# Substitutions in an antibody Fv against a tail assembly protein

The target was a tail assembly protein, or possibly one domain of it.

Target sequence: MTTNSPVVVTMKDIRACKMCSGGTRDFFRRHNMDWSKFLAEGLPEEQFIATGDAMAMQVVNKARERHGR

The site was largely helical, taking in target R30, H31 and much of the stretch from E46 to R64. Within that stretch, G52 and D53 formed a short loop between helices. Another loop contributed K18, M19 and C20.

The binder was an antibody Fv, numbered here sequentially along each chain.

Starting Fv: VH: QVQLVESGGGLVKPGGSLRLSCAASGFTMKNISTNWVRQAPGKGLEWVGRIRAKILNYTTDHAAPVKGRFAISRDDSENTLYLQMNSLKTEDTAVYYCTTYLFVEYGGELTAPPVWGQGTMVTVSS VL: DIQMTQSPSSLSASVGDRVTITCRAGQSSYKSVNWYQQKPGKAPKLLIYATSTLQSGVPSRFSGSGSGTDFTLTISSLQREDFATYYCQQQNYPWSFGGGTKVEIK

Co-folded model of the target and the binder:
């Protein structure tokens, strides 16, 4: 059995939640999350989950859906 | 069973210091961010500050009225959160709650319902 | 930061009445609203999270709804034990709370 690959959140998931670019960049700033790394390769869901923000949970749910979960 | 227990409250004079502790049991704090919230007698709930999870580098934030006077720290090996309160003012009189969230999958969706302790009373009075 | 404006600040109602409490977020809150009940001398008790999800052990007469900036807590048939103060909260950093609604039973 393959282990499930780590769920990686990307810009696709932000767009699926219909979140504006300004609000997304503010979210990254407020949580000290690496915007450049996110754009380049995405970030693991664990960083979003660790914020505890309801916004982050919605984005993770979209990423999980995209990963077939 | 999931539990947060605050301790260390008491009476202190203005200008004094006090350190609050919050012991977590039934879950591991390392992977979640945690908050302090306070409530002055007869008043509403006020967010005091937070310390982020290890994956977010343990960074902290504080509400403006306490910035520079309060410091939040954690010891994940002891599953304990701390609030160091310095230069206390009468306005800091409140019940202090430690609070966090736990992850729940409900209807196929991940959510993060909050979890609260019972609070510890801090009285700042001459 | 998202400001939460809760109304009314107090209300009186009879046992059996339908009670509605509202919160308005200063900007869209992304399904972030929680509702708490608080009785004197006690910690806040979570009733509703993620806007509409009922917390385990909470009676089904409590319900939450809303989207965008407008959110409601409804008690479909008020009971004597529902005499308390209710708070809304948005759960994005930084957390913020509504001013509270004291529910008094006639």

Its heavy chain lay mainly against target E46 to G52, M57, N61 and R64, and its light chain against M19, G52 to M55 and Q58. Both reached R30 and H31. Each design was made from, and compared with, the best one so far, called the template. All structures and outcomes described here are computational predictions, untested by experiment.

## Light-chain Q91T

Light-chain Q91T was predicted to be severely damaging. In the template, this CDR-L3 glutamine hydrogen-bonded through its side chain to the backbone of target G52, and through its main chain to that of A54. With threonine, the complex could not be modelled with confidence. Threonine is polar too, but was probably too short to reach G52.

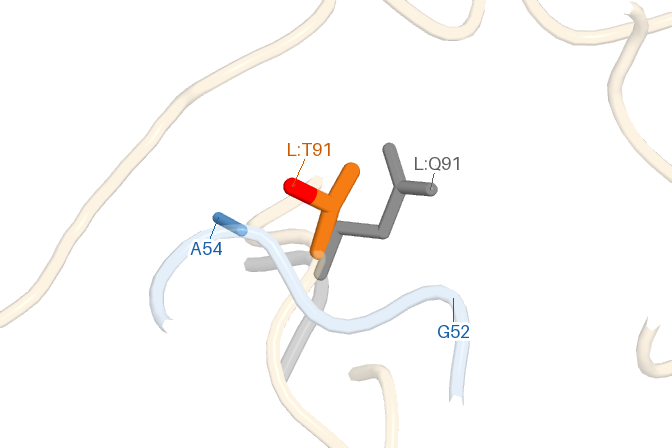
Light-chain Q91T near target G52 and A54, with the old side chain in gray, the new one in orange and target residues in blue. Only one of the repeated predictions is pictured each time, with dashes for its possible hydrogen bonds; only those that persist from model to model count as bonds in the text.

## Heavy-chain N31M

The heavy-chain substitution N31M was predicted to be tolerated. The asparagine, in CDR-H1, only grazed target A50, whereas the longer methionine packed against E46. That contact brought no clear benefit, perhaps because a charged surface residue offers little to a hydrophobic partner. The template was kept.

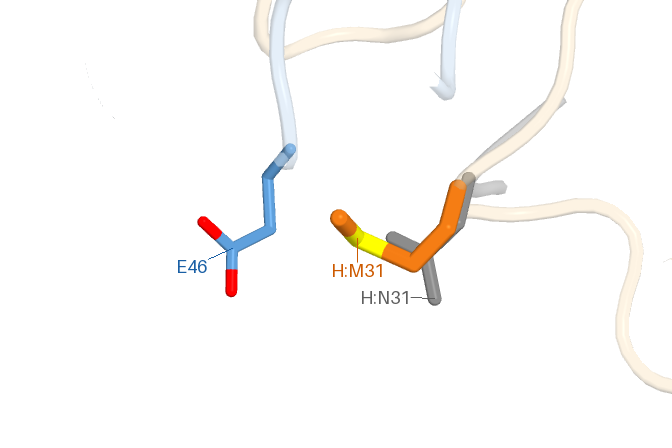
Heavy-chain N31M beside target E46.

## Light-chain S32N

For light-chain S32N, in CDR-L1, the predicted effect was negative. Serine and asparagine each made only marginal contact with target A54, so the contacts did not explain the loss. The larger amide may have been harder to accommodate within the antibody.

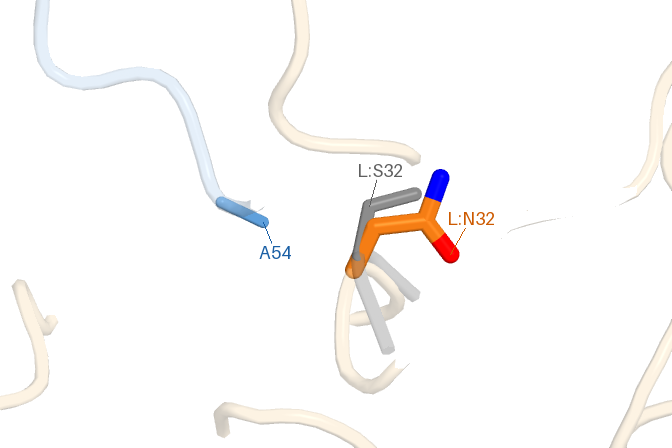
Light-chain S32N beside target A54.

## Light-chain Q91Y

Light-chain Q91Y was predicted to be damaging. The tyrosine packed against target D53 and A54, but the glutamine's hydrogen bonds to G52 and A54 were gone. Elsewhere, heavy-chain L110 gained contact with target R64, while heavy-chain Y101 lost its packing on T51. Aromatic contact appeared to be only a partial replacement for backbone hydrogen bonding.

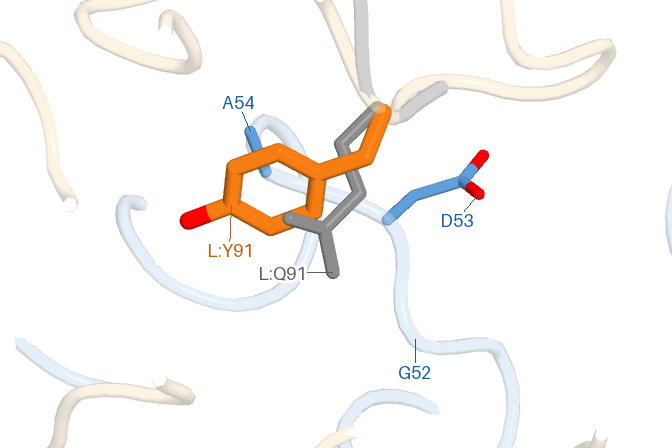
Light-chain Q91Y with target G52, D53 and A54.

## Heavy-chain Y101E

Heavy-chain Y101E had a strongly negative predicted effect. This CDR-H3 tyrosine had packed on target T51 and G52 and hydrogen-bonded to the backbone of A50 and G52. The glutamate design gave no reliable model of the complex. The substitution removed the ring and introduced a carboxylate, which cannot ordinarily donate a hydrogen bond to a backbone carbonyl.

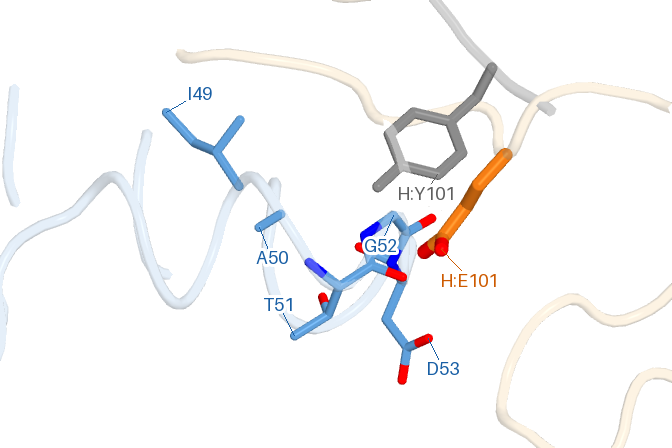
Heavy-chain Y101E, superimposed on the template's pose, with target I49 to D53.

## Light-chain Q91L

Light-chain Q91L was predicted to be highly damaging, and its placement on the target was uncertain. Leucine approaches glutamine in size but has no polar group to offer the backbone of target G52. Together with the threonine and tyrosine results, this suggested that the position needed both the reach and the amide of glutamine.

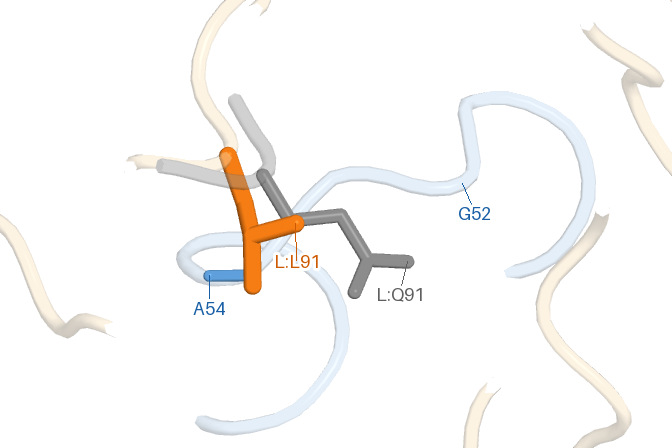
Light-chain Q91L near target G52 and A54.

## Light-chain K31N

Light-chain K31N was predicted to be advantageous, and this design became the template. Like the lysine before it, the CDR-L1 asparagine only brushed target A54 and Q58. The difference appeared next door, where light-chain Y30 gained a hydrogen bond to the backbone of target C20. The benefit may therefore have been indirect, with the shorter, neutral residue letting the loop present Y30 more favorably.

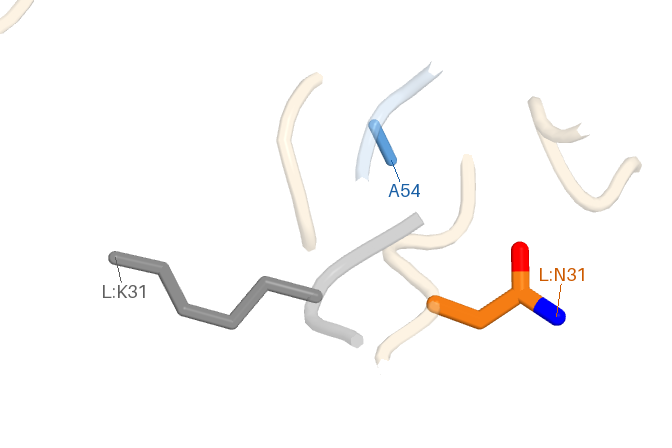
Light-chain K31N near target A54, with the lysine-bearing binder superimposed on the new pose.

## Heavy-chain L110E

The predicted effect of heavy-chain L110E was strongly negative. The leucine, in CDR-H3, had rested on target I49 and M57, with its main chain hydrogen-bonded to N61. No dependable binding mode emerged for the glutamate design. Placing a charge against this hydrophobic patch would probably cost its hydration with little in return.

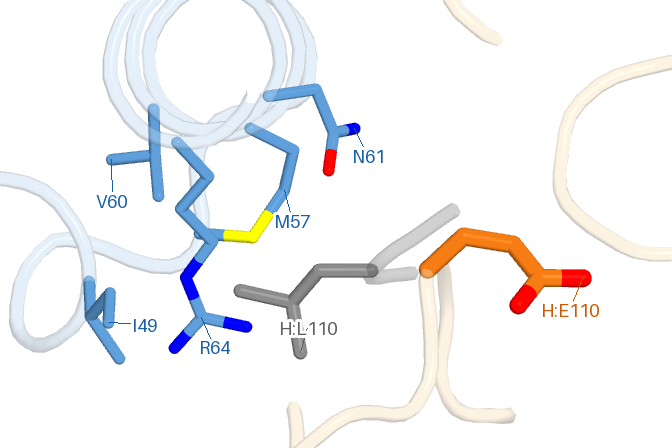
Heavy-chain L110E, superimposed on the template's pose, with target I49, M57, V60, N61 and R64.

## Heavy-chain T59I

Heavy-chain T59I, in CDR-H2, was predicted to be tolerated. Isoleucine packed against target N32, which threonine had scarcely reached. Heavy-chain R52 and L56 also picked up packing on target H31 and Q47, respectively. These additions, all against polar side chains, made no appreciable difference, and the substitution was not carried forward.

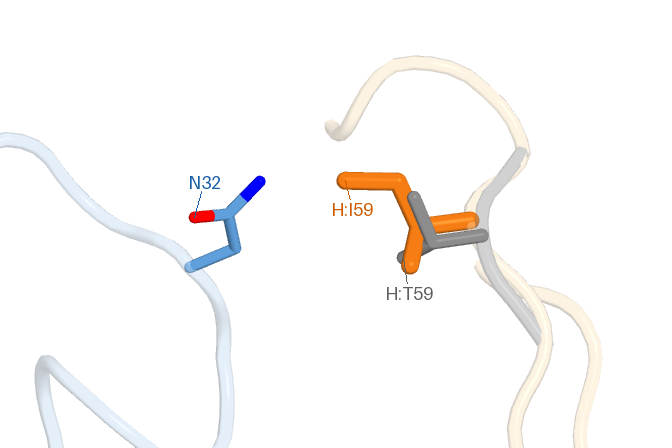
Heavy-chain T59I beside target N32.

## Light-chain Y30G

Light-chain Y30G was predicted to be damaging. The tyrosine had packed on target M19 and M55 and hydrogen-bonded to the backbone of C20, while its main chain bonded to Q58. Glycine retained only a faint contact with Q58. Methionines make good partners for an aromatic ring, and losing that packing, perhaps along with some loop rigidity, was the likely cost.

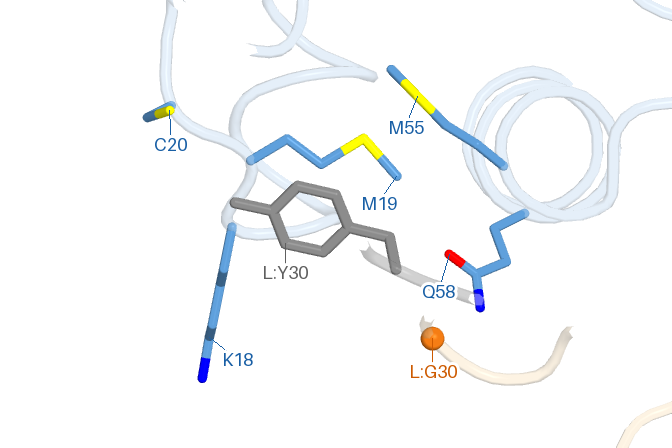
Light-chain Y30G with target K18, M19, C20, M55 and Q58.

## Heavy-chain F103L

For heavy-chain F103L, the predicted effect was positive. The CDR-H3 phenylalanine had packed on target I49 and M57. Leucine kept only the I49 contact, but heavy-chain Y101 gained a hydrogen bond to the I49 backbone. A smaller hydrophobic residue may have allowed the loop to settle better, while heavy-chain L110 and A112 still covered target M57. The new template carried light-chain K31N and heavy-chain F103L.

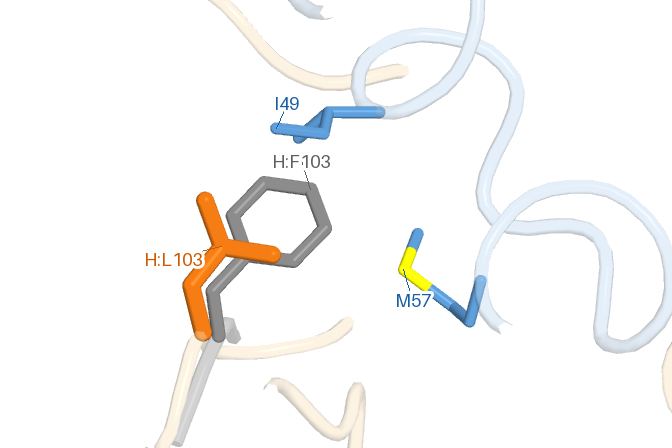
Heavy-chain F103L with target I49 and M57.

## Heavy-chain Y101R

Heavy-chain Y101R was predicted to be severely damaging. Arginine still hydrogen-bonded to the backbone of target G52, but lost the bonds to I49 and A50 and the packing on T51 and G52. The surrounding contacts shifted too: heavy-chain R50 left target R30 and H31 for a salt bridge with D53, and heavy-chain S33 bonded to the backbone of target T51. These new contacts did not compensate, suggesting that a flexible hydrogen-bond donor could not stand in for the ring.

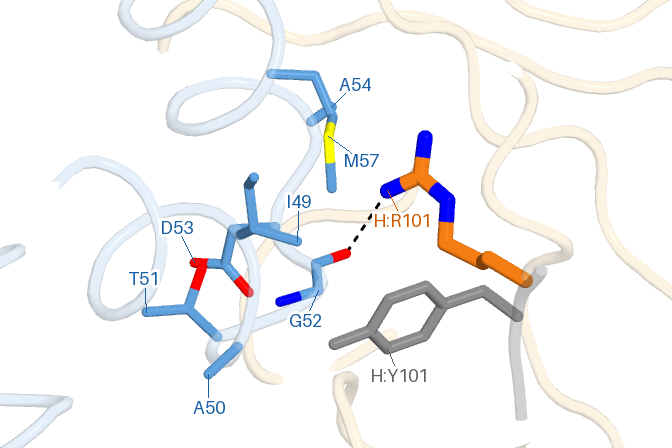
Heavy-chain Y101R with target I49 to A54 and M57.

## Light-chain Y93S

Light-chain Y93S, in CDR-L3, was predicted to be advantageous. The tyrosine's packing on target R30 and H31 disappeared, but the main-chain hydrogen bonds to R30 and D53 remained, and the serine hydroxyl added a bond to D53. Meanwhile, heavy-chain R52 hydrogen-bonded to and packed on target H31, and heavy-chain R50 lost its bonds to R30 and H31.

A small hydroxyl suits an aspartate partner and probably mattered more here than the ring, although the rearranged arginines may also have contributed. Y93S joined the earlier substitutions in the template.

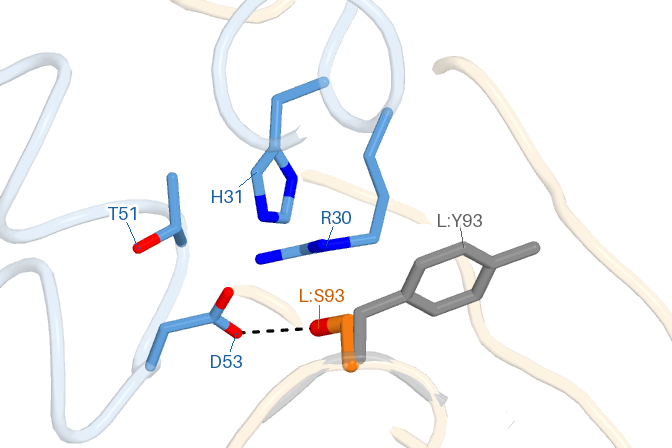
Light-chain Y93S with target R30, H31, T51 and D53.

## Heavy-chain Y101G

Heavy-chain Y101G had a large negative predicted effect. Glycine made no persistent contact with the target where tyrosine had engaged I49 to G52. Heavy-chain S33 also lost its hydrogen bonds to target A50, and heavy-chain L56 its packing on target M33. Heavy-chain R50 found target T51 and D53, and heavy-chain A53 met target A50, without rescuing the design. The tyrosine seemed to help hold the neighboring loops in register.

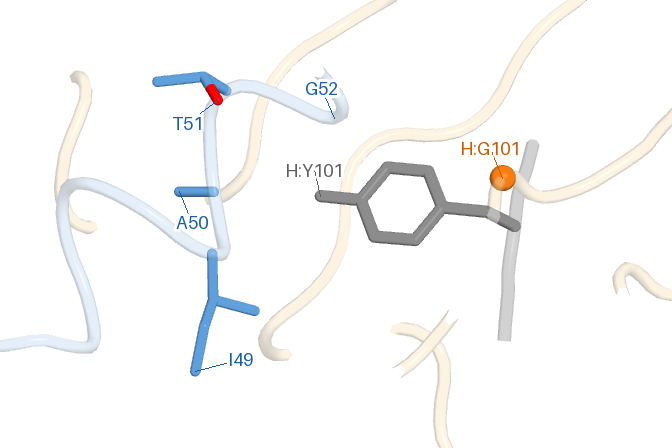
Heavy-chain Y101G with target I49 to G52.

## Heavy-chain Y101N

Heavy-chain Y101N was predicted to be very damaging. Asparagine preserved a hydrogen bond to the backbone of target G52, but none of the tyrosine's other contacts, and light-chain N92 stopped packing on target D53. As with arginine, reaching G52 was not enough. The position appeared to need the tyrosine's combination of a flat packing surface and a well-placed hydroxyl.

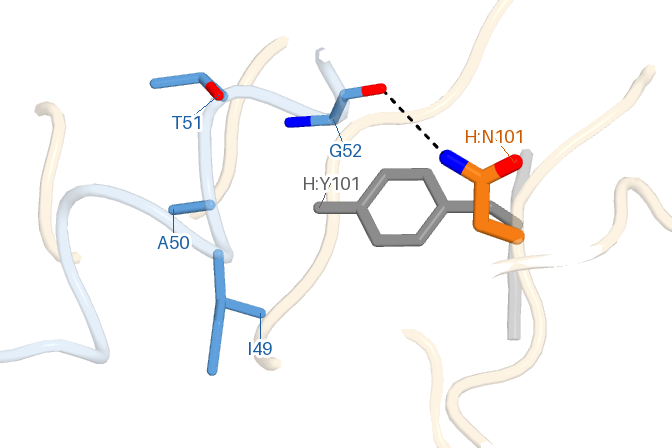
Heavy-chain Y101N with target I49 to G52.

## Heavy-chain S33T

The heavy-chain substitution S33T, in CDR-H1, was predicted to be tolerated. Serine and threonine each hydrogen-bonded to the backbone of target A50 through both side chain and main chain. With the hydroxyl preserved, the added methyl group apparently neither helped nor interfered. The template kept its serine.

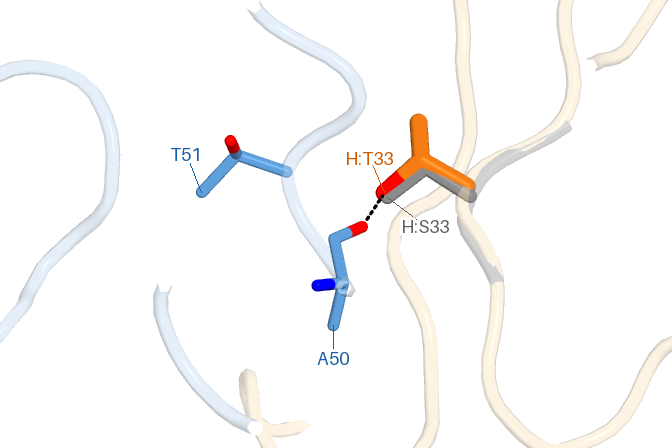
Heavy-chain S33T with target A50 and T51.

## Heavy-chain Y101E on the later template

Made on the template carrying light-chain K31N/Y93S and heavy-chain F103L, heavy-chain Y101E was predicted to be severely damaging. The tyrosine had been engaging target I49 to G52, and without it the complex again could not be placed with confidence. The gains elsewhere had evidently not reduced the dependence on this residue.

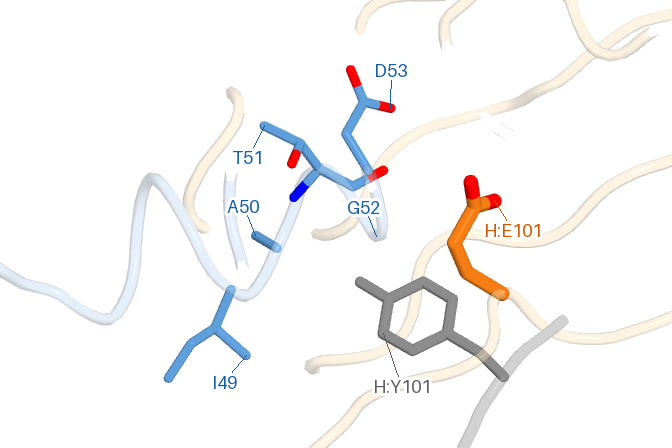
Heavy-chain Y101E, superimposed on the later template's pose, with target I49 to D53.

## Heavy-chain E109R

Heavy-chain E109R, in CDR-H3, was predicted to be tolerated. Glutamate and arginine both packed against target N61. Indifference to a charge reversal suggested that the contact relied on the side chain's aliphatic stem more than its charged tip. The substitution was not retained.

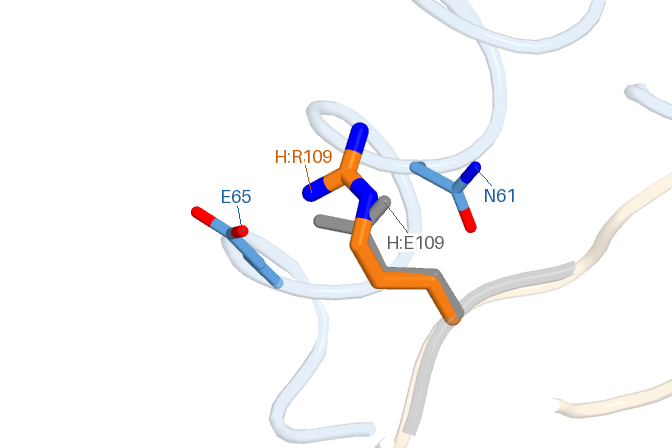
Heavy-chain E109R with target N61 and E65.

## The final design and the target's preferences

The best design combined heavy-chain F103L with light-chain K31N/Y93S. Its interface was modelled with confidence, and the predicted effect relative to the starting Fv was strongly positive.

Final Fv: VH: QVQLVESGGGLVKPGGSLRLSCAASGFTMKNISTNWVRQAPGKGLEWVGRIRAKILNYTTDHAAPVKGRFAISRDDSENTLYLQMNSLKTEDTAVYYCTTYLLVEYGGELTAPPVWGQGTMVTVSS VL: DIQMTQSPSSLSASVGDRVTITCRAGQSSYNSVNWYQQKPGKAPKLLIYATSTLQSGVPSRFSGSGSGTDFTLTISSLQREDFATYYCQQQNSPWSFGGGTKVEIK

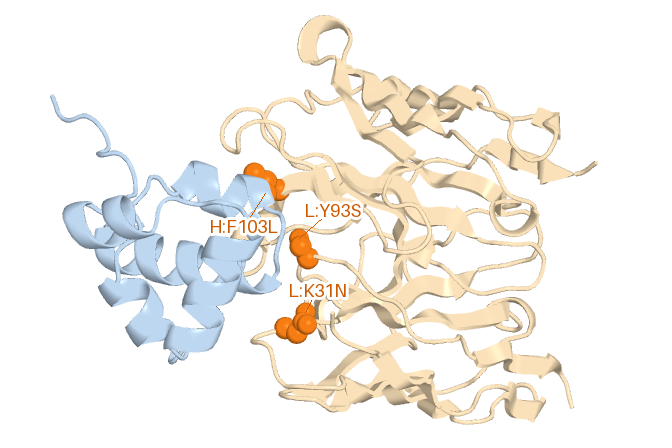
The final complex, with the target in pale blue, the binder in pale orange and side chains that differ from the start as orange spheres.

The predictions favored a binder that recognized the exposed backbone of target I49 to M55. Heavy-chain Y101 and light-chain Q91 were central to this, and every replacement tried at either position was damaging. They appeared to need a hydroxyl-bearing ring and a long amide, respectively. Heavy-chain position 33 accepted serine or threonine against target A50.

Around that core, the models favored hydrophobic cover for target I49 and M57, with leucine at heavy-chain positions 103 and 110, and tyrosine at light-chain position 30 against target M19 and M55. In the light chain, serine was preferred to tyrosine at position 93, facing target D53, asparagine to lysine at 31, and serine to asparagine at 32. Heavy-chain E105 formed a salt bridge with target R64, but its importance was not tested.

Extra packing from heavy-chain positions 31 and 59, or reversed charge at 109, brought no predicted gain. The changes to avoid were those that put a charge on the hydrophobic patch, removed the tyrosine facing the target's methionines, or gave up the backbone hydrogen bonds around target G52.